# Fitting a minibinder to an acyl carrier protein

A serine sits at the tip of a helix in the acyl carrier protein from Desulfoluna, our target. Beyond it runs a strip of hydrophobic side chains bordered by acidic ones, the site faced by an 87-residue minibinder.

The target sequence: MTVLGKIQATLADILDVDAENIGTETYLFRDLDVESIDLLELAVSLSSEFNIDVNDDEVFLKTLRVYLSEPGDHITDTRAYLMEKYPYLTASRVDEILADQEGGPVLKVKDIADYVTWRSDAA

The starting binder: NELKEKALKALLKRILKFAKEVLEKMKENGDDGLSYSDIEELVDLMQSSGSEEEMEKIVDEKLPPHPDLKKIFRRLVKIFFRRKRRQ

Structure prediction before any mutation:
């Protein structure tokens, strides 16, 4: 089973939804309405399933939402900052996030898969 | 198994942090049926207990009859013992 397939199955089990309704572009918050305890369970499951040390702030983009929601934030190069902060995100994904933020939380299933892959390679 | 024990210890830290955040939200709403000490005791019992069923009974007996609180803690017990069993 692929990394993505394992993440889809894990999310389906945690949220009690059909895995076929979970794709790469599915938003965890906007589409699946995840709660904080779901994220805790997901972090635990990813650590176990992939034998990695999951950092909740990194994988769930928690600091990103706080940072982007502050009025008057004037970091000179927000794109470069986010790429440094979240090294598993591609430049293209960072650009997508910056264009998408007014729609609410931006975290997608593909970000989780990319995090897991990145963390597994770093091990 | 040193890796298993490290992972389980890290999980307990996550559970404790989450439970304290729940308690803070309850205090903001004027609900003060639990203390931080009560939370720490429940987490300590979870660590020392070999039985998910025993912990579910403790949660049901020790926590106030607030349905959201019991639901949350029953789920935290489930999360811990699922991880422990996979070790």

All structures and outcomes here are computed, and none comes from an experiment. Each round makes substitutions in the incumbent, the best design so far. Substituted residues are always the binder's, and the partners they touch are the target's.

## Arg14 to Val, Ile79 to Tyr, Arg86 to His

Arg14, on the binder's first helix, rests on Leu40, hydrogen-bonds to the Val54 backbone and forms a salt bridge with Asp56. Ile79, on the fourth helix, lies against Glu41, while Arg86 has no steady partner. What happens with valine, tyrosine and histidine in their places?

Predicted binding is greatly reduced, and no reliable pose emerges. Valine cannot pair with an acid and tyrosine may crowd the interface, but their effects cannot be separated.

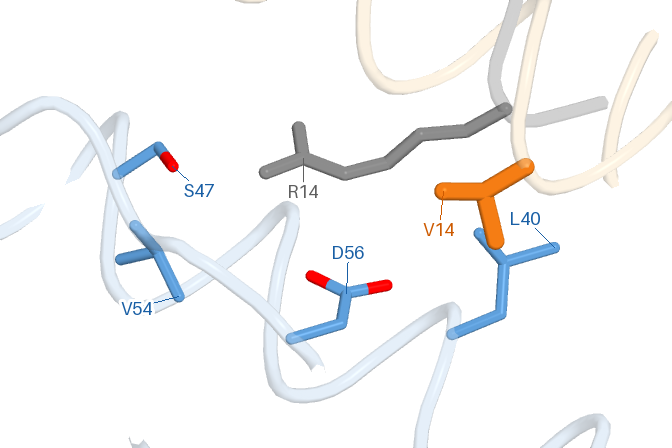
Arg14 to Val, laid onto the earlier pose, with the old side chain gray, the new one orange and target Leu40, Val54 and Asp56 blue. Here and below, any dashes link polar atoms that lie close in one sampled model; the text counts only contacts that most of the models share.

## Ile72 to Trp, Arg75 to Thr

Ile72 only grazes Ile37, whereas Arg75 lies against it and forms salt bridges with Asp38 and Glu41. How does the binder fare with tryptophan at 72 and threonine at 75?

It comes out far behind in the prediction, with no dependable placement. Threonine is short and neutral, so lost charge pairing is a plausible cause.

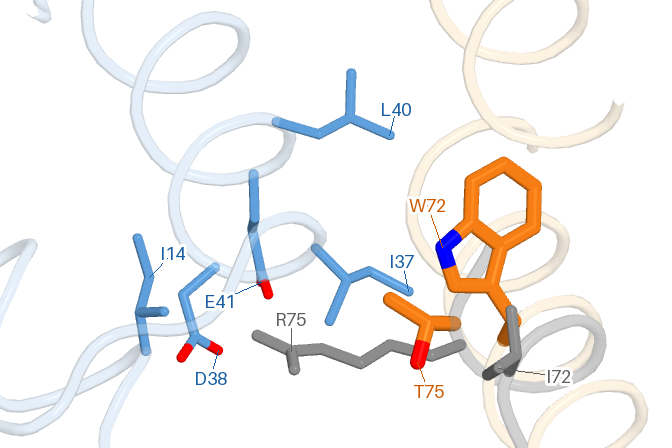
Arg75 to Thr and Ile72 to Trp, overlaid on the earlier pose near target Ile37, Asp38 and Glu41.

## Arg14 to Gln, Phe18 to Ala

Arg14 pairs with Asp56, and Phe18 covers Ser36, Ile37 and Leu40. What do glutamine and alanine do here?

Predicted affinity is much lower, and the pose is uncertain. Glutamine removes a charge and alanine most of a hydrophobic side chain, so either could be responsible.

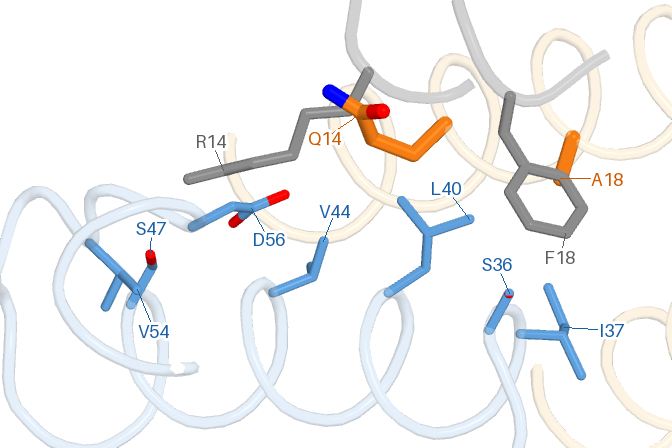
Arg14 to Gln and Phe18 to Ala, with target Ser36, Ile37, Leu40 and Asp56.

## Leu11 to Trp, Arg75 to Thr

Leu11 touches Val44, while Arg75 reaches Asp38 and Glu41. What follows from tryptophan at 11 and threonine at 75?

The variant falls far behind in the prediction and cannot be placed reliably. The salt bridges are presumably lost again, which obscures any effect of the bulky tryptophan.

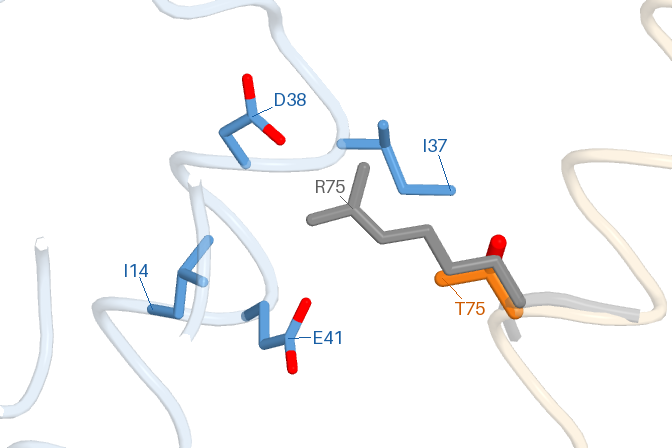
Arg75 to Thr, superimposed on the earlier pose beside target Ile37, Asp38 and Glu41.

## Arg75 to Leu, Arg86 to Lys

Arg75 touches hydrophobic Ile37 as well as the acids, and Arg86 has no regular contact. How do leucine and lysine compare?

Predicted binding is sharply reduced, with no trustworthy pose. Since the change at 86 is mild, the likelier lesson is that hydrophobicity alone is insufficient at 75.

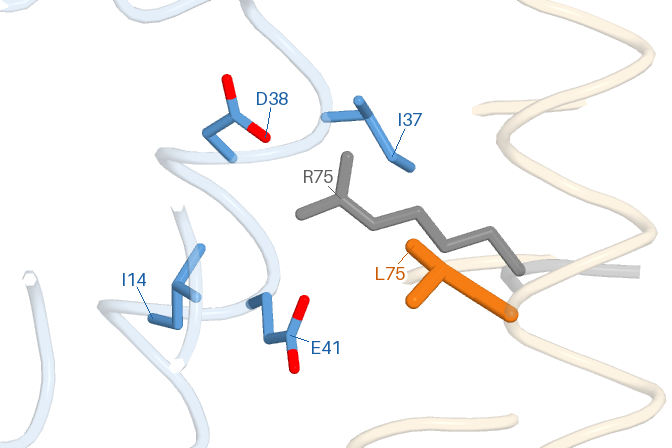
Arg75 to Leu, near target Ile37, Asp38 and Glu41.

## Phe18 to Ile, Ile58 to Val

Phe18 sits over Ser36, Ile37 and Leu40, and Ile58, on the third helix, has no steady target contact. What if they shrink to isoleucine and valine?

Predicted affinity is higher, and both substitutions enter the incumbent. Ile18 keeps the same partners, but the pose shifts. Binder Leu11 and Ile79 now reach Leu40, and binder Arg82 trades its salt bridge with Asp13 for a hydrogen bond to Ser45. The smaller side chain at 18 may let the helices settle more snugly, though Val58 could contribute.

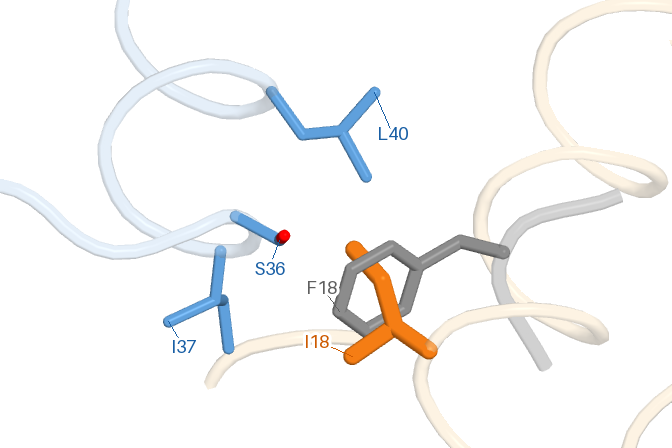
Phe18 to Ile, against target Ser36, Ile37 and Leu40.

## Arg14 to Glu, Arg75 to Phe, Arg83 to Thr

Arg14 pairs with Asp56, Arg75 pairs with Asp38 and Glu41, and Arg83 just brushes Val44. Where do glutamate, phenylalanine and threonine leave the design?

They leave it far behind in the prediction, without a settled pose. Stripping positive charge probably suits this acidic site poorly, and Glu14 may repel target Asp56.

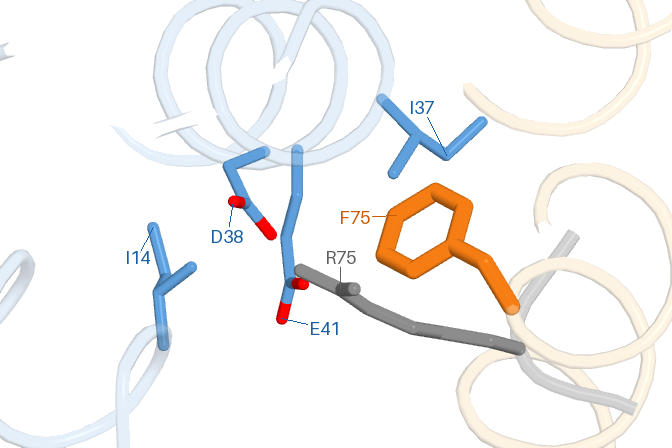
Arg75 to Phe, beside target Ile37, Asp38 and Glu41.

## Arg14 to Met, Arg75 to Trp, Arg86 to Lys

Arg14 and Arg75 hold their salt bridges. Arg86 now lies along Ser47 and Ser48, hydrogen-bonding to Asn51 and the Ser47 backbone. What comes of methionine, tryptophan and lysine at these positions?

Predicted affinity is far lower, and no clear arrangement appears. Methionine and tryptophan offer packing surface, but that seems a poor exchange for charge.

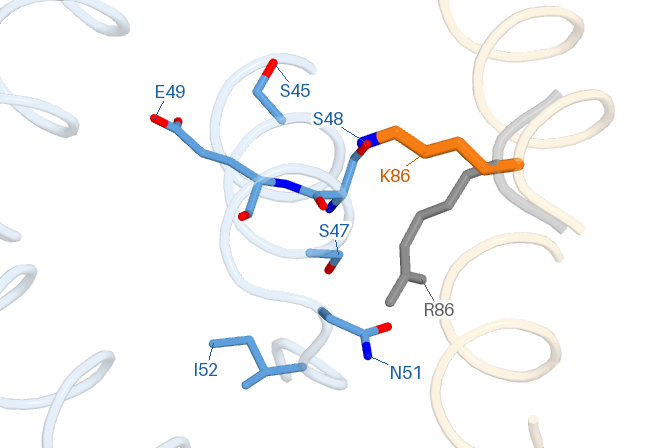
Arg86 to Lys, laid onto the earlier pose near target Ser47, Ser48 and Asn51.

## Asp32 to Lys, His66 to Tyr, Arg82 to Leu

Loop residues Asp32 and His66 have no steady partners, while Arg82 touches Val44 and hydrogen-bonds to Ser45. How do lysine, tyrosine and leucine perform?

Predicted binding is improved, and all three are carried forward. Leu82 nestles against Val44 and Ser45, plausibly a good match for the hydrophobic valine. Lys32 might also help by offsetting the lost positive charge, so credit remains unassigned.

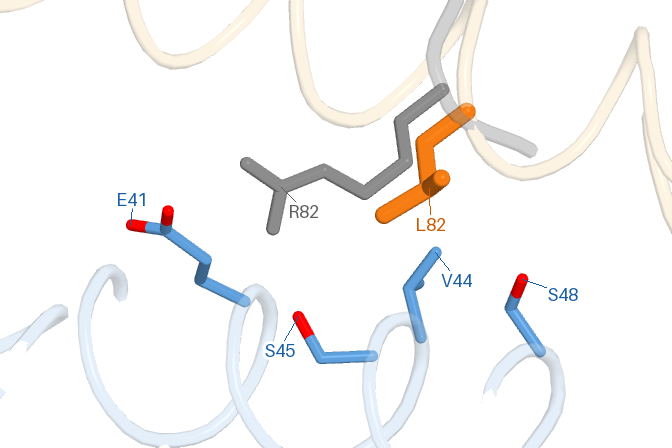
Arg82 to Leu, with target Glu41, Val44 and Ser45.

## Arg75 to Tyr, Leu76 to Tyr

Both residues contact Ile37, and Arg75 also engages Asp38 and Glu41. What does a pair of tyrosines do?

Predicted binding is heavily reduced, leaving the pose unresolved. The neutral rings cannot form salt bridges and may be too large for the space around target Ile37.

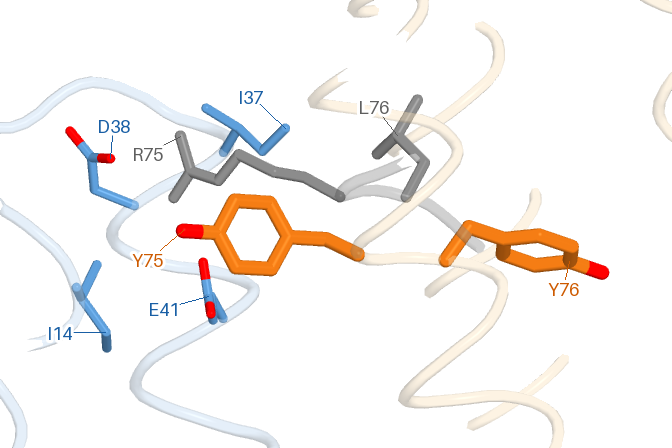
Arg75 to Tyr and Leu76 to Tyr, overlaid on the earlier pose by target Ile37, Asp38 and Glu41.

## Arg14 to Lys, Met55 to Ala

Arg14 leans on Leu40 and pairs with Asp56, while Met55 has no regular target contact. What happens with lysine and alanine?

This design comes out ahead in the prediction and becomes the incumbent. Lys14 keeps the same contacts, suggesting that a positive charge on a long stem is what matters here. The contacts do not explain the gain itself.

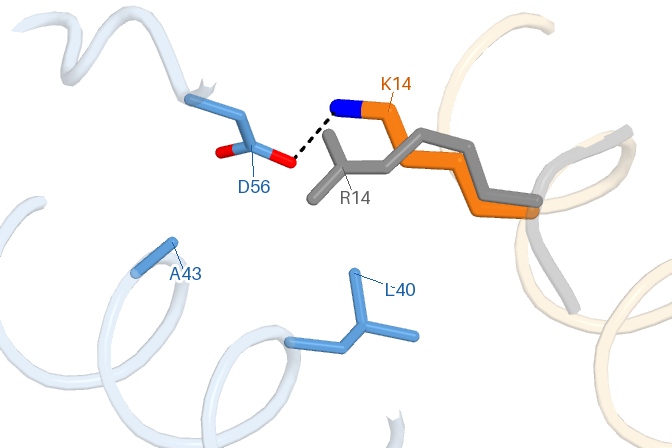
Arg14 to Lys, near target Leu40, Ala43 and Asp56.

## Lys9 to Arg, Pro64 to Ala, Pro65 to Gly

Neither Lys9 nor these loop prolines touch the target consistently. Does exchanging them for arginine, alanine and glycine matter?

Predicted binding is essentially unchanged, and the incumbent stays. The new residues make no steady contacts either, which probably accounts for the tie.

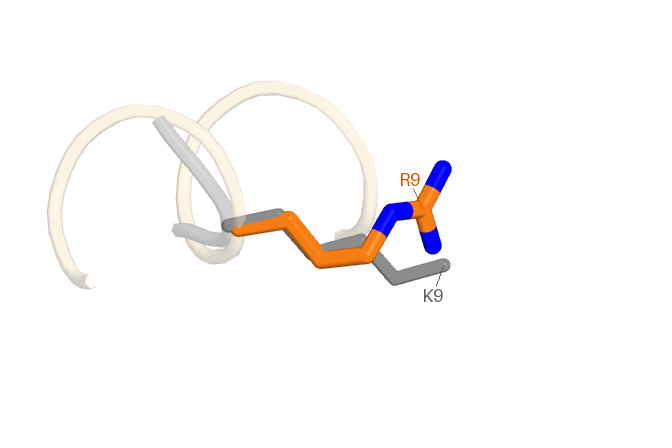
Lys9 to Arg, with no target residue close enough to draw.

## Leu3 to Tyr, Leu11 to Trp

Leu3 has no steady partner, while Leu11 lies against Leu40 and Val44. What do tyrosine and tryptophan bring?

Predicted affinity is much lower, with no credible pose. Both variants carrying Trp11 have now fared badly, hinting at limited room, although neither isolates it.

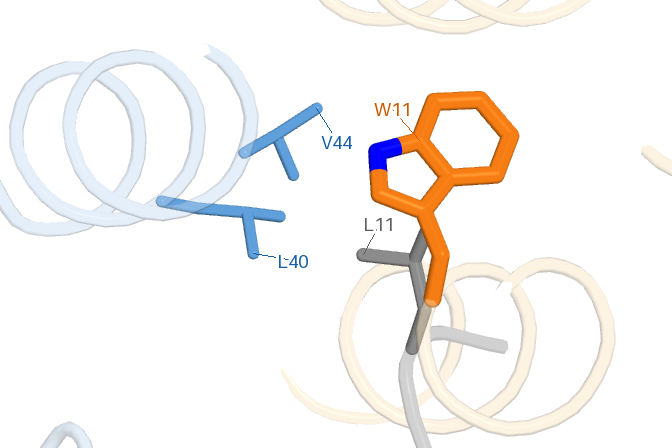
Leu11 to Trp, beside target Leu40 and Val44.

## Ala7 to Lys, Ile39 to Leu, Arg86 to Ser

Ala7 and Ile39 lack regular target contacts. Arg86 now touches Ser47, hydrogen-bonds to Asn51 and the Ile52 backbone, and pairs with Asp53. How do lysine, leucine and serine fare?

The variant comes out far behind in the prediction, its placement uncertain. Serine is probably too short to span the arginine's partners, though the other substitutions could disturb the binder's fold.

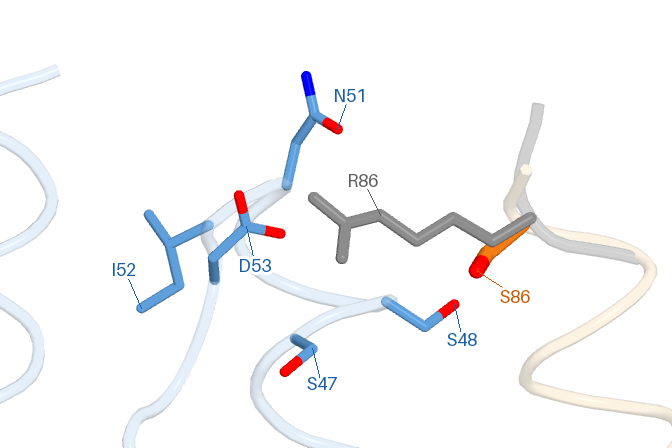
Arg86 to Ser, superimposed on the earlier pose near target Ser47, Asn51, Ile52 and Asp53.

## Lys78 to Phe, Leu82 to Phe

Lys78 forms salt bridges with Asp13 and Glu41, and Leu82 rests on Val44 and Ser45. What if both become phenylalanine?

Predicted binding is greatly reduced, and no firm pose is found. Lost charge at 78, excess bulk at 82, or both may be to blame.

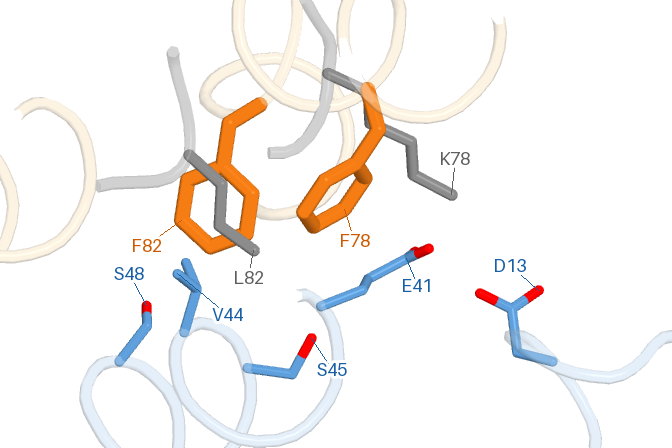
Lys78 to Phe and Leu82 to Phe, with target Asp13, Glu41, Val44 and Ser45.

## Lys20 to Pro, Lys78 to Arg

Lys20, in the first helix, has no steady partner, and Lys78 pairs with Asp13 and Glu41. What follows from proline and arginine?

Predicted affinity is far lower. Arg78 retains only Glu41, and Pro20 makes no regular contact. Binder Leu11 loses Leu40 and Val44, binder Lys14 loses Leu40, and binder Lys6 picks up Leu40 and Asp56. Proline interrupts helical hydrogen bonding, so a distorted first helix is a reasonable suspect.

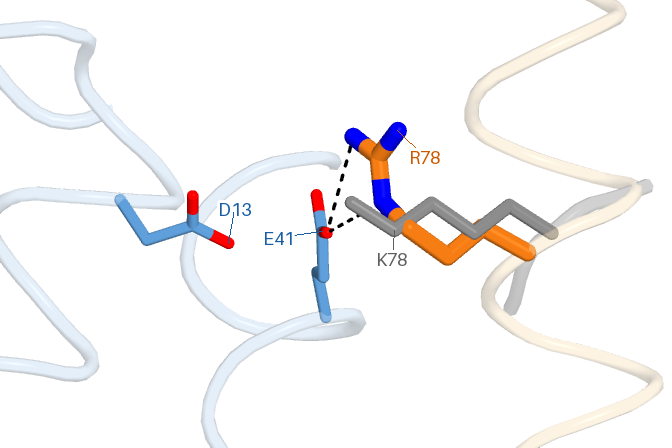
Lys78 to Arg, near target Asp13 and Glu41.

## Arg75 to Phe, Ile79 to Trp, Arg86 to Val

Arg75 engages Asp38 and Glu41, Ile79 sits among Leu40, Glu41 and Val44, and Arg86 reaches Asn51 and Asp53. How does the site take phenylalanine, tryptophan and valine?

Predicted binding is severely reduced, with no reliable arrangement. Charge pairing is presumably lost at both ends of the site, and tryptophan may overfill the middle.

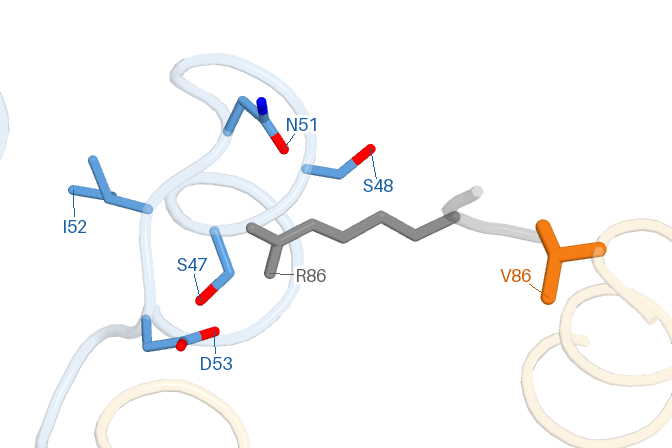
Arg86 to Val, laid onto the earlier pose beside target Ser47, Asn51 and Asp53.

## Ile72 to Ala, Arg75 to Tyr, Leu82 to Ala

Ile72 and Arg75 touch Ile37, with the arginine also bridging to the acids, and Leu82 covers Val44 and Ser45. What results from two alanines and a tyrosine?

The design lands far behind in the prediction and has no convincing pose. Thinner packing may compound the missing charge at 75.

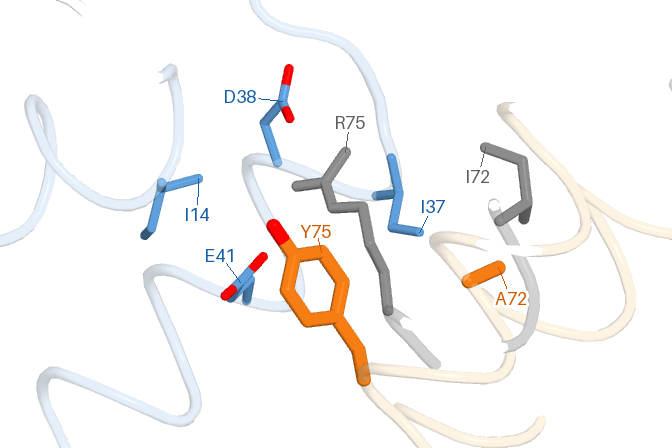
Arg75 to Tyr and Ile72 to Ala, overlaid on the earlier pose near target Ile37, Asp38 and Glu41.

## Ile79 to Leu, Arg86 to Trp

Ile79 contacts Leu40, Glu41 and Val44, while Arg86 stretches from Ser47 to Asp53. How do leucine and tryptophan compare?

Predicted affinity is much lower. Leu79 keeps Leu40 and Glu41 but misses Val44, and binder Ile18 loses Ser36. Trp86 lies over Ser47, Ser48, Asn51 and Ile52 and hydrogen-bonds to Asn51 and the Ser47 backbone, but the Asp53 salt bridge is gone. Its broad contact apparently cannot make up for these losses.

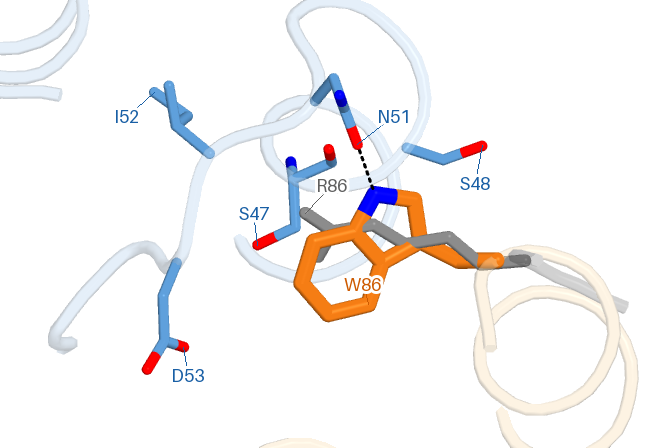
Arg86 to Trp, with target Ser47, Ser48, Asn51, Ile52 and Asp53.

## What this target wants from a binder

The best design overall carries Arg14 to Lys, Phe18 to Ile, Asp32 to Lys, Met55 to Ala, Ile58 to Val, His66 to Tyr and Arg82 to Leu. It comes out far ahead of the start in the prediction, with a confidently modelled interface.

Its sequence: NELKEKALKALLKKILKIAKEVLEKMKENGDKGLSYSDIEELVDLMQSSGSEEEAEKVVDEKLPPYPDLKKIFRRLVKIFFLRKRRQ

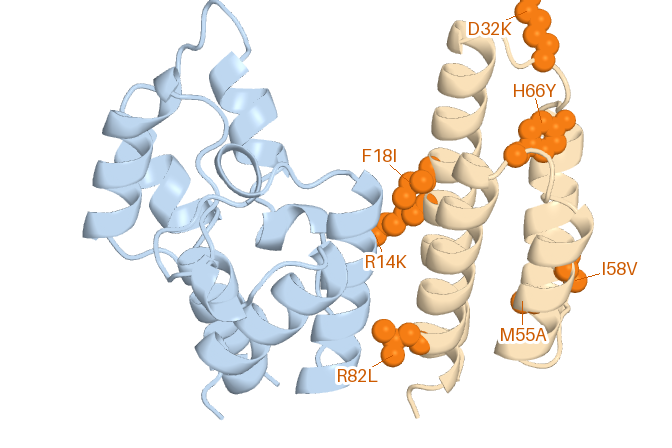
The final complex, with the target pale blue, the binder pale orange and side chains that differ from the start as orange spheres.

The predictions favor medium-sized aliphatic side chains along the target's hydrophobic strip. Binder Ile18, Ile72 and Leu76 gather around target Ile37, while binder Leu11 and Ile79 cover target Leu40 and Val44, with binder Leu82 extending the patch to target Ser45.

Around that strip, they favor long, positively charged side chains. Binder Lys14 meets target Asp56, Arg75 meets Asp38 and Glu41, Lys78 meets Asp13 and Glu41, and Arg86 meets Asp53 while hydrogen-bonding to the adjoining target loop.

They disfavor removing those charges, putting proline in the first helix, or introducing large aromatic rings at 11, 76, 79 or 82. Every variant that replaces Arg75 has far lower predicted affinity. Because substitutions always come in groups here, such recurring patterns are firmer guides than any single round.